A minibinder against a bacterial family 2 glycosyltransferase

The starting design was a 68-residue minibinder that laid one strand and one helix against a bacterial glycosyltransferase family 2 protein.

Target sequence: MTFDHAAPTVRLSVVLPAFNEAENIPRAITAAVDALERLNISFEIIVVDDGSHDDTGTLAQAAQREDPRVRAVHHPRNRGYGAALKSGILSAGRADLLHRRGSAV

Starting binder: QKKPRKRFPVAVYLDDDVDDDEAIVAAFVLEEDGTFELLATRKVKKSDLSEAILSLAKIILAFLEKNQ

Backbone model:
Amino acid sequence: MTFDHAAPTVRLSVVLPAFNEAENIPRAITAAVDALERLNISFEIIVVDDGSHDDTGTLAQAAQREDPRVRAVHHPRNRGYGAALKSGILSAGRADLLHRRGSAV
Amino acid sequence: QKKPRKRFPVAVYLDDDVDDDEAIVAAFVLEEDGTFELLATRKVKKSDLSEAILSLAKIILAFLEKNQ
Repeated sequence: MTFDHAAPTVRLSVVLPAFNEAENIPRAITAAVDALERLNISFEIIVVDDGSHDDTGTLAQAAQREDPRVRAVHHPRNRGYGAALKSGILSAGRADLLHRRGSAV
Repeated sequence: QKKPRKRFPVAVYLDDDVDDDEAIVAAFVLEEDGTFELLATRKVKKSDLSEAILSLAKIILAFLEKNQ
């Protein structure tokens, strides 16, 4: 099965800032997807791994591979929840569109 | 006053300064000028996280419709 690569405009972004949250991040991602699927809108989940030392980043990347609505952003070192939140917001609605546009050329 | 364009409604999950079985969730929108407008926050059990996110998402979407 092949998909058309005209990407829909994202209506809502959920930002999940995380630092050493391996125990919680899979549940948080699942909860966000479950909630937003019930709205019948285009959405994305942006996990910002703020330089974690545990499996947070690996788990975020696994979620991204399993669901194209999930994206992982990685900081090379911890910068704090405020910086992680800003990184997620600045990523919202942009990077996925640019990535998918290459498929249509 | 000019009509601002609100583009990036965001709900966030925050797990700082609460019990291990609780989380703080917030709904806000990013204005074009880079300022944030906070619409709501909730402290919930992690078992209720999906319903909390859904409730906040509905608040954001209603706000955007009203402020076209």

All structures and binding outcomes here were computed, not measured. The binder's first strand made backbone hydrogen bonds to target Ser13 and Val15, while its helix ran along the target helix bearing Ala28, Ala31, Ala32, Ala35 and Leu39. Binder Leu30 and Phe36 rested on target Ile89. Each round made swaps in the best design so far, the baseline.

Round 1 tried Leu49→Val + Leu54→Met + Leu61→Val in the binder helix. Leu49 had touched target Ala28 and Ala31, Leu54 target Ala35 and Leu39, and Leu61 target Ile41. Predicted binding was far weaker than for the baseline. The variant could not be placed reliably, leaving no contacts to read. The shorter valines, which also suit a helix less well, may have loosened this face, but no swap was isolated.

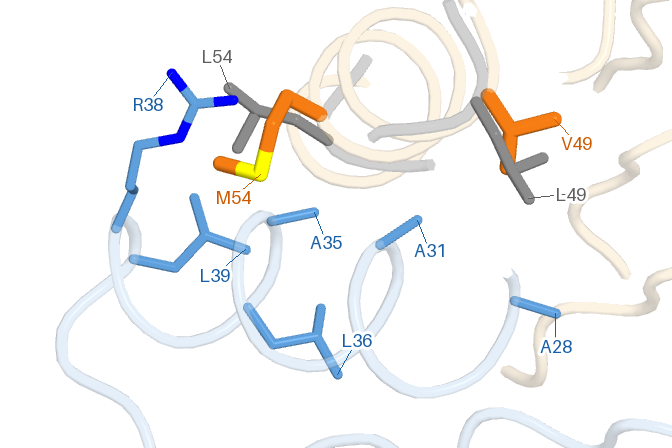
Leu54→Met and Leu49→Val overlaid on the earlier pose, with old side chains gray, new ones orange, and target residues including Ala28, Ala31, Ala35 and Leu39 blue. Here and below, any dashes link polar atoms that lie close in one sampled model; a bond that most other predictions lack is treated as absent in the text.

Round 2 made Leu14→Phe in a binder loop, where the leucine had grazed target Pro17. The swap was predicted to leave binding about unchanged and was not kept. The ring reached target Glu21, Asn24 and Ala28, its backbone hydrogen-bonded to target Tyr81, and binder Arg7 bonded to the backbone of target Ala92. Why these additions brought no benefit was unclear.

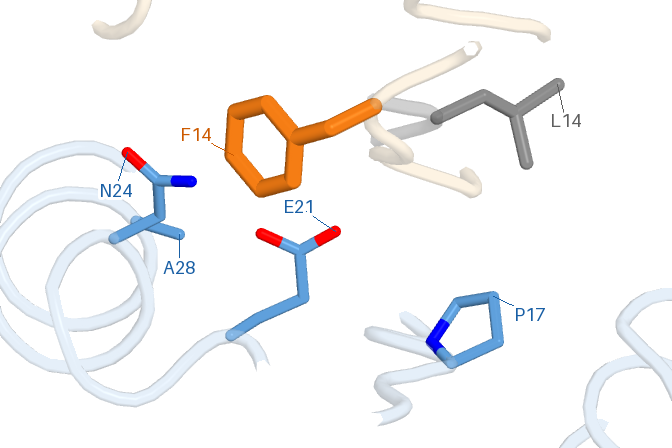
Leu14→Phe beside target Pro17, Glu21, Asn24 and Ala28.

Round 3 combined Lys46→Leu + Ser50→Met + Leu61→Ile. Lys46 had hydrogen-bonded to target Asn24, and Ser50 to target Asp34 and the Ala31 backbone, while Leu61 met target Ile41. The expected effect on affinity was severely detrimental, and no dependable pose emerged. Losing polar side chains and crowding a methionine between the helices were plausible causes, though the isoleucine could have contributed too.

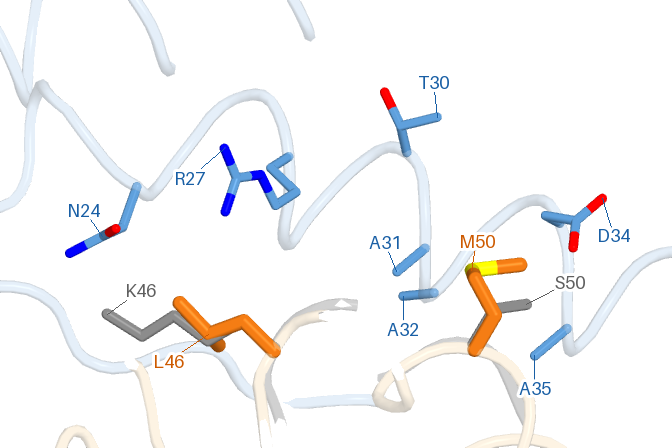
Ser50→Met and Lys46→Leu overlaid on the earlier pose, near target Asn24, Ala31 and Asp34.

Round 4 tested Ala57→Leu, at a binder helix position lightly touching target Leu12, Leu36 and Leu39. Against the baseline, still the starting design, the modelled outcome was a large loss. The binder had no trustworthy placement. Although the surroundings were hydrophobic, there was probably room for a methyl group and little more, so leucine would have wedged the surfaces apart.

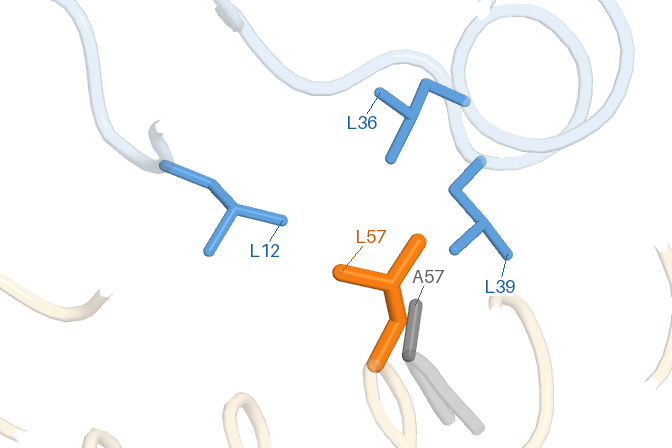
Ala57→Leu with target Leu12, Leu36 and Leu39.

Round 5 brought Lys3→Ala + Leu14→Phe + Asp16→Met to the binder's loops. Lys3 and Asp16 had no consistent partners, and Leu14 brushed target Pro17. Computed binding was stronger, and this became the baseline. Phe14 lay on target Ala28, Met16 lay against target Glu21 and Asn24, and Ala3 stayed free. Since Phe14 alone had been neutral, the gain apparently needed at least one companion. Replacing an acid with a nonpolar chain near target Glu21 seemed the likeliest contribution.

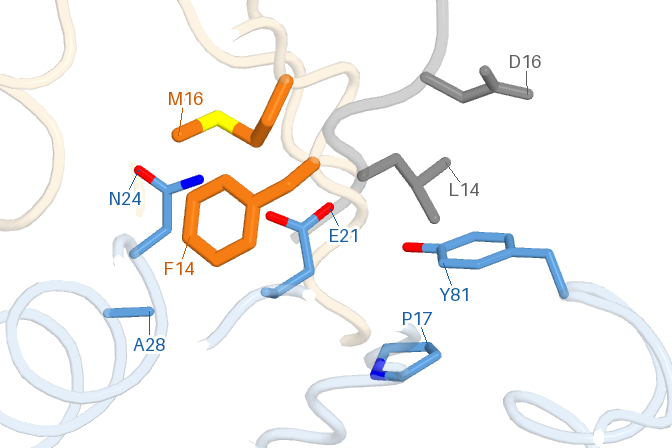
Leu14→Phe and Asp16→Met near target Pro17, Glu21, Asn24, Ala28 and Tyr81.

Round 6 tried Phe8→Glu + Glu51→Asp + Lys58→Arg. Phe8 had skimmed target Arg11, Glu51 formed a salt bridge with target Arg38, and Lys58 leaned on target Leu39. The set was predicted to leave binding much the same, so the baseline stood. Glu8 made only glancing contact with target Arg11 and Ser13, and Asp51 kept the bridge. Arg58 eased away from target Leu39, and binder Met16 left target Asn24. These appeared to be forgiving positions.

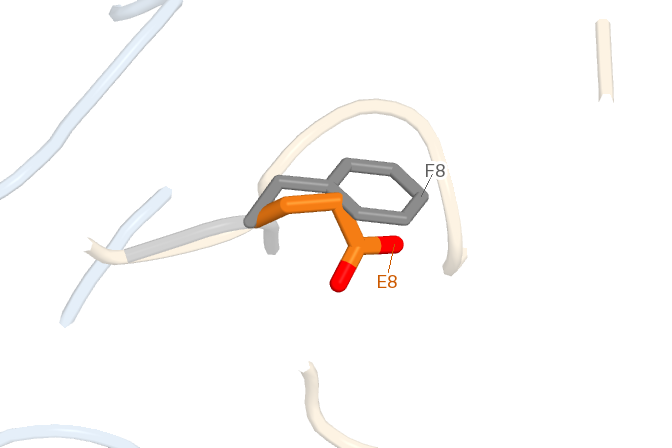
Phe8→Glu, with no target residue near enough to be drawn.

Round 7 made Pro9→Asp + Phe14→Arg + Leu30→Phe. In the baseline, Pro9 lightly touched target Ser13 and Ile89, Phe14 met target Ala28, and Leu30 met target Ile89. The predicted effect on affinity was detrimental. Asp9 did hydrogen-bond to target Ser13, Arg14 paired with target Glu21, and Phe30 stayed on target Ile89, but binder Met16 and Ile53 lost contact with target Asn24 and Ala31, respectively. Stripping water from charges beside nonpolar surfaces may have cost more than the new bonds repaid.

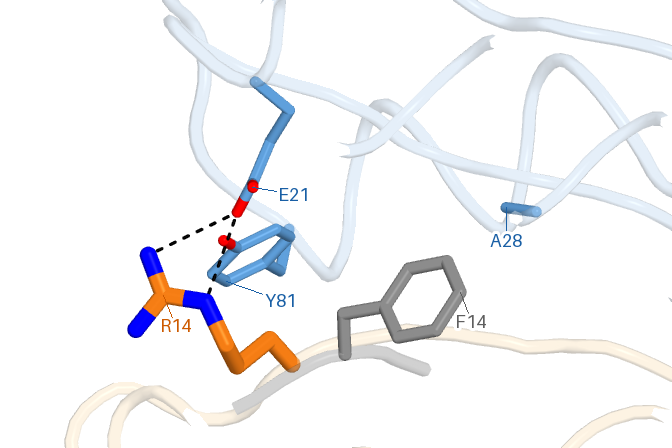
Phe14→Arg with target Glu21, Ala28 and Tyr81.

Round 8 combined Val10→Ile + Tyr13→Leu + Glu51→Asp. Binder Val10 had touched target Leu12 and paired backbones with target Ser13, Tyr13 rested on target Tyr81, and Glu51 bridged to target Arg38. Relative to the baseline, the computed result was a wash, and nothing was kept. Ile10 reached target Ala92, Leu13 made a backbone bond to target Val15, and Asp51 preserved the bridge. The new contacts may simply have offset the lost aromatic one.

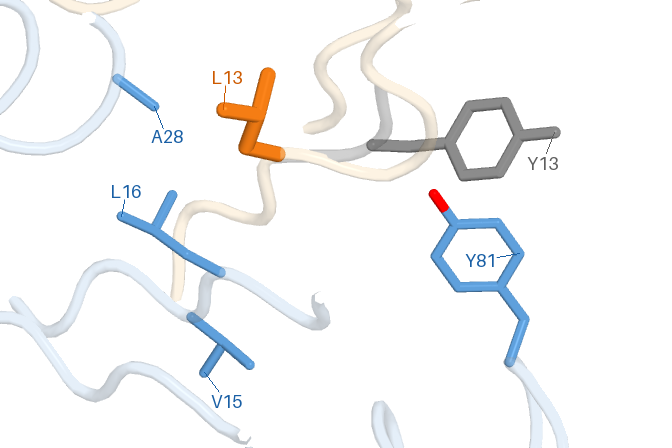
Tyr13→Leu among target Val15, Leu16, Ala28 and Tyr81.

Round 9 tested Pro9→Ile, replacing the strand residue that grazed target Ser13 and Ile89. Binding was modelled as stronger, and the variant became the baseline. Ile9 settled against target Val15, Ile89 and Ala92, and binder Phe8 gained a backbone bond to target Ser13. Elsewhere, binder Phe14 took over from Met16 against target Asn24. Isoleucine probably helped both by covering a hydrophobic patch and by making a more regular strand than proline allowed.

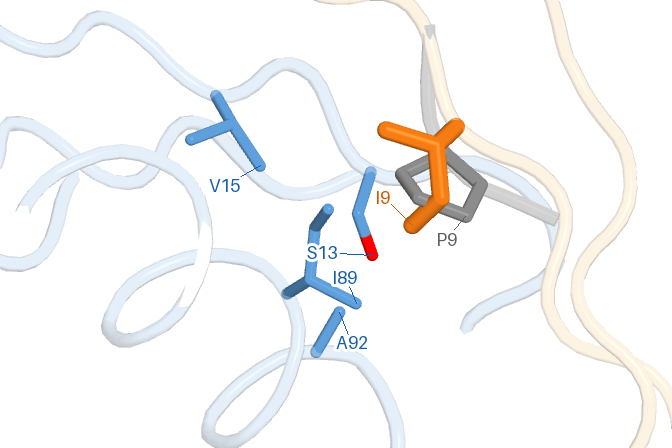
Pro9→Ile beside target Ser13, Val15, Ile89 and Ala92.

Round 10 tried Arg7→Met + Phe14→Tyr + Ile60→Trp. Arg7 had bonded to the backbone of target Ile89, Phe14 covered target Glu21, Asn24 and Ala28, and Ile60 sat on target Leu12. The combination was predicted to weaken binding. Met7 traded the hydrogen bond for contact with target Ala92, Tyr14 lost target Ala28, and Trp60 merely brushed target Arg11. Both binder positions 10 and 60 came off target Leu12, perhaps because tryptophan was too bulky, though any of the swaps could have mattered.

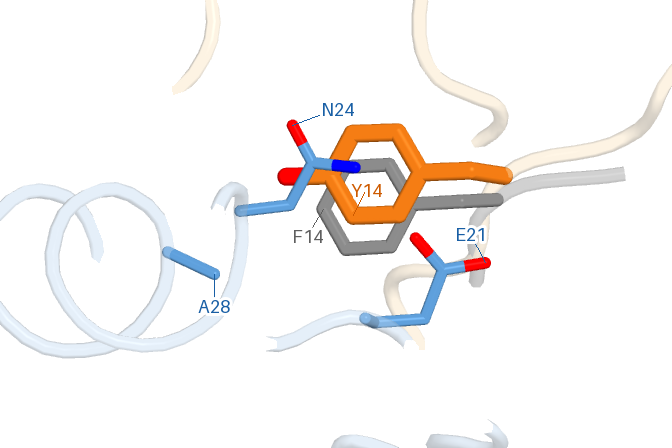
Phe14→Tyr with target Glu21, Asn24 and Ala28.

Round 11 made Phe8→Tyr + Val10→Ile + Leu64→Ala. Phe8 had paired backbones with target Ser13, binder Val10 did so with target Ser13 and Val15 while touching target Leu12, and Leu64 skimmed target Arg11. The expected effect on affinity was beneficial, and all three were carried forward. The backbone bonds held, Tyr8 added contact with the target's Val10, and Ala64 just reached that same residue. The tyrosine offered a plausible explanation, but its contribution could not be separated from the others.

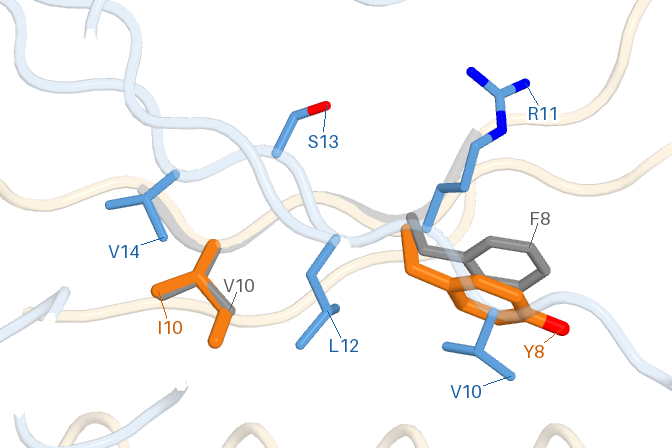
Binder Val10→Ile and Phe8→Tyr along the target strand from Val10 to Val14.

Round 12 combined Leu30→Arg + Phe36→Leu + Leu54→Glu. By now Leu30 only grazed target Ile89 and Phe36 had no regular partner, while Leu54 lay on target Ala35 and Leu39. The predicted outcome was a wash, leaving the baseline in place. Arg30 bonded to the backbones of target Ile89 and Ala92, Leu36 brushed target Ile89, and Glu54 bridged to target Arg38 while still touching target Leu39. Binder Arg5 and Arg7 came near target Arg11, however, and repulsion may have cancelled any benefit.

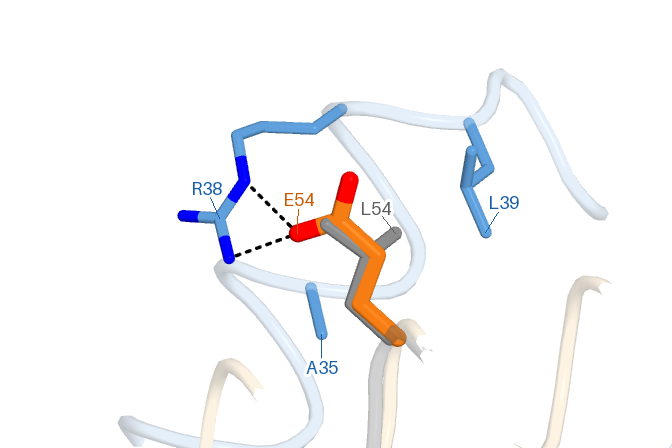
Leu54→Glu near target Ala35, Arg38 and Leu39.

Round 13 tested Ile10→Pro, where the binder backbone had bonded to target Ser13 and Val15. Predicted binding fell far below the baseline. The pose shifted, and although Pro10 touched target Leu12 and still bonded to target Ser13, its bond to target Val15 was gone. Binder Tyr8 lost its backbone bond too, and binder Asp17 approached the like-charged target Glu21. Proline has no amide hydrogen to donate, which probably disrupted the strand pairing.

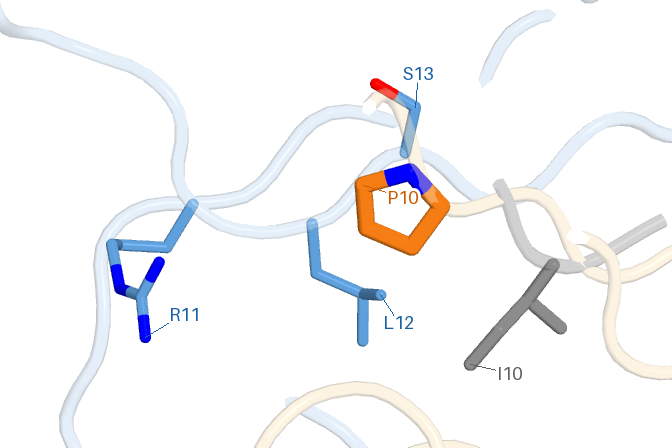
Ile10→Pro by target Arg11, Leu12 and Ser13, with the old binder overlaid on the new pose.

Round 14 tried Arg5→Leu + Ile9→Thr + Ala11→Gly. Arg5 had brushed target Thr9, Ile9 rested on target Ile89, and Ala11 lightly met target Val15 and Leu85. These swaps were predicted to weaken binding. Leu5 found no lasting partner, binder Thr9 contacted target Val15 and Ile89, and Gly11 only grazed target Val15. The contacts explained little, but a more polar side chain on that patch and a flexible glycine in the strand could each have cost something.

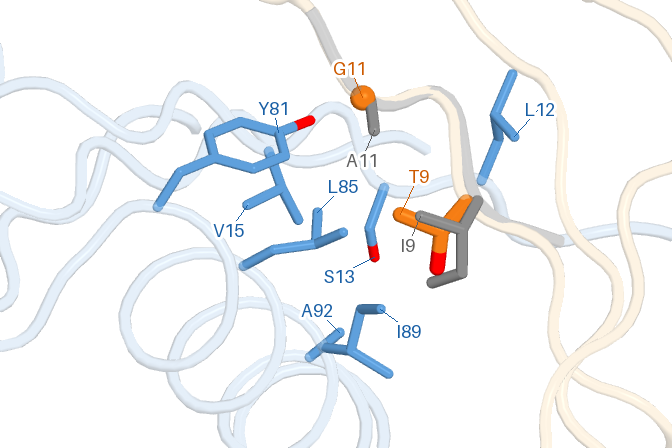
Ile9→Thr and Ala11→Gly with target residues including Val15, Leu85 and Ile89.

Round 15 made Leu54→Glu alone, removing the leucine from target Ala35 and Leu39. No real effect on affinity was predicted, and the baseline stayed. Glu54 again bridged to target Arg38 and touched target Leu39. Binder Tyr8 and Ser50 gained hydrogen bonds to target Arg11 and Arg38, respectively, while binder Leu61 lost target Leu39. Polar gains seemed to balance hydrophobic losses.

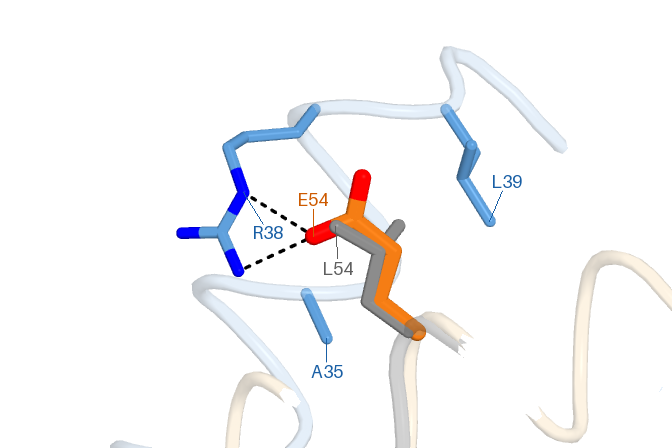
Leu54→Glu with target Ala35, Arg38 and Leu39.

Round 16 combined Arg5→Leu + Ile9→Ser + Phe14→Lys. Arg5 had skimmed target Thr9, Ile9 met target Ile89, and Phe14 covered target Glu21, Asn24 and Ala28. Compared with the baseline, the computed outcome was a loss. Leu5 made no consistent contact, Ser9 scarcely reached the patch around target Val15 and Ile89, and Lys14 only brushed target Tyr81. Reduced nonpolar coverage at binder positions 9 and 14 was the likely cause.

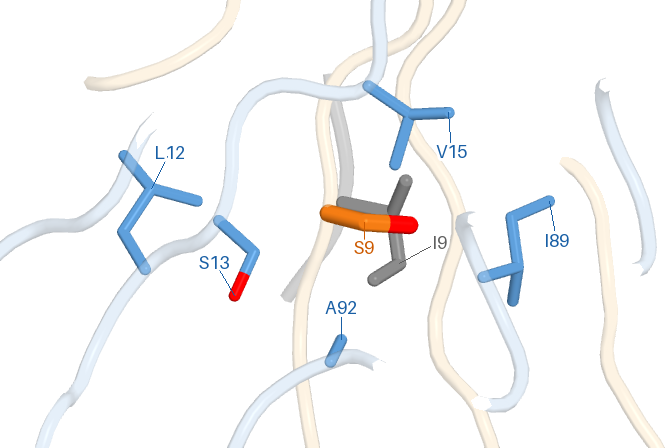
Ile9→Ser near target Leu12, Ser13, Val15, Ile89 and Ala92.

The best design overall came from round 11 and was predicted to bind far better than the start, with a confidently modelled interface. It carried Lys3→Ala + Phe8→Tyr + Pro9→Ile + Val10→Ile + Leu14→Phe + Asp16→Met + Leu64→Ala.

Final binder: QKAPRKRYIIAVYFDMDVDDDEAIVAAFVLEEDGTFELLATRKVKKSDLSEAILSLAKIILAFAEKNQ

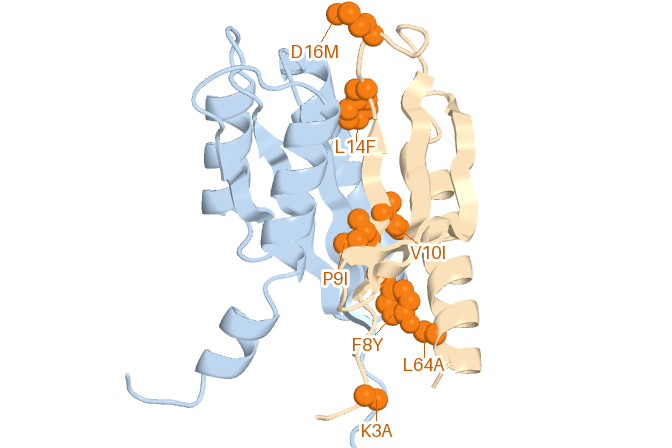
The final complex, with the target pale blue, the binder pale orange, and side chains that differ from the start as orange spheres.

The predictions favored a binder strand paired through positions 8, 10 and 12 with target Ser13 and Val15, and free of proline at 9 and 10. Isoleucine at 9, facing target Ile89, was the clearest single gain, and every set that put aspartate, threonine or serine there fared worse. Valine or isoleucine suited position 10. Tyr8, Phe14 and Met16 were favored within combinations, and sets replacing Phe14 with arginine, lysine or tyrosine all lost ground.

On the helix side, the predictions favored keeping binder Leu49, Ile53, Ile60 and Leu61 against the target's alanine-rich helix and neighboring hydrophobic residues, with Lys46 and Ser50 supplying hydrogen bonds, although that evidence came from contacts and grouped swaps. Position 57 did much better as alanine than as leucine. Acids were tolerated at binder positions 51 and 54, near target Arg38, but added salt bridges brought no predicted gain. The models preferred intact strand pairing and snug nonpolar contact, without extra bulk where the surfaces already met.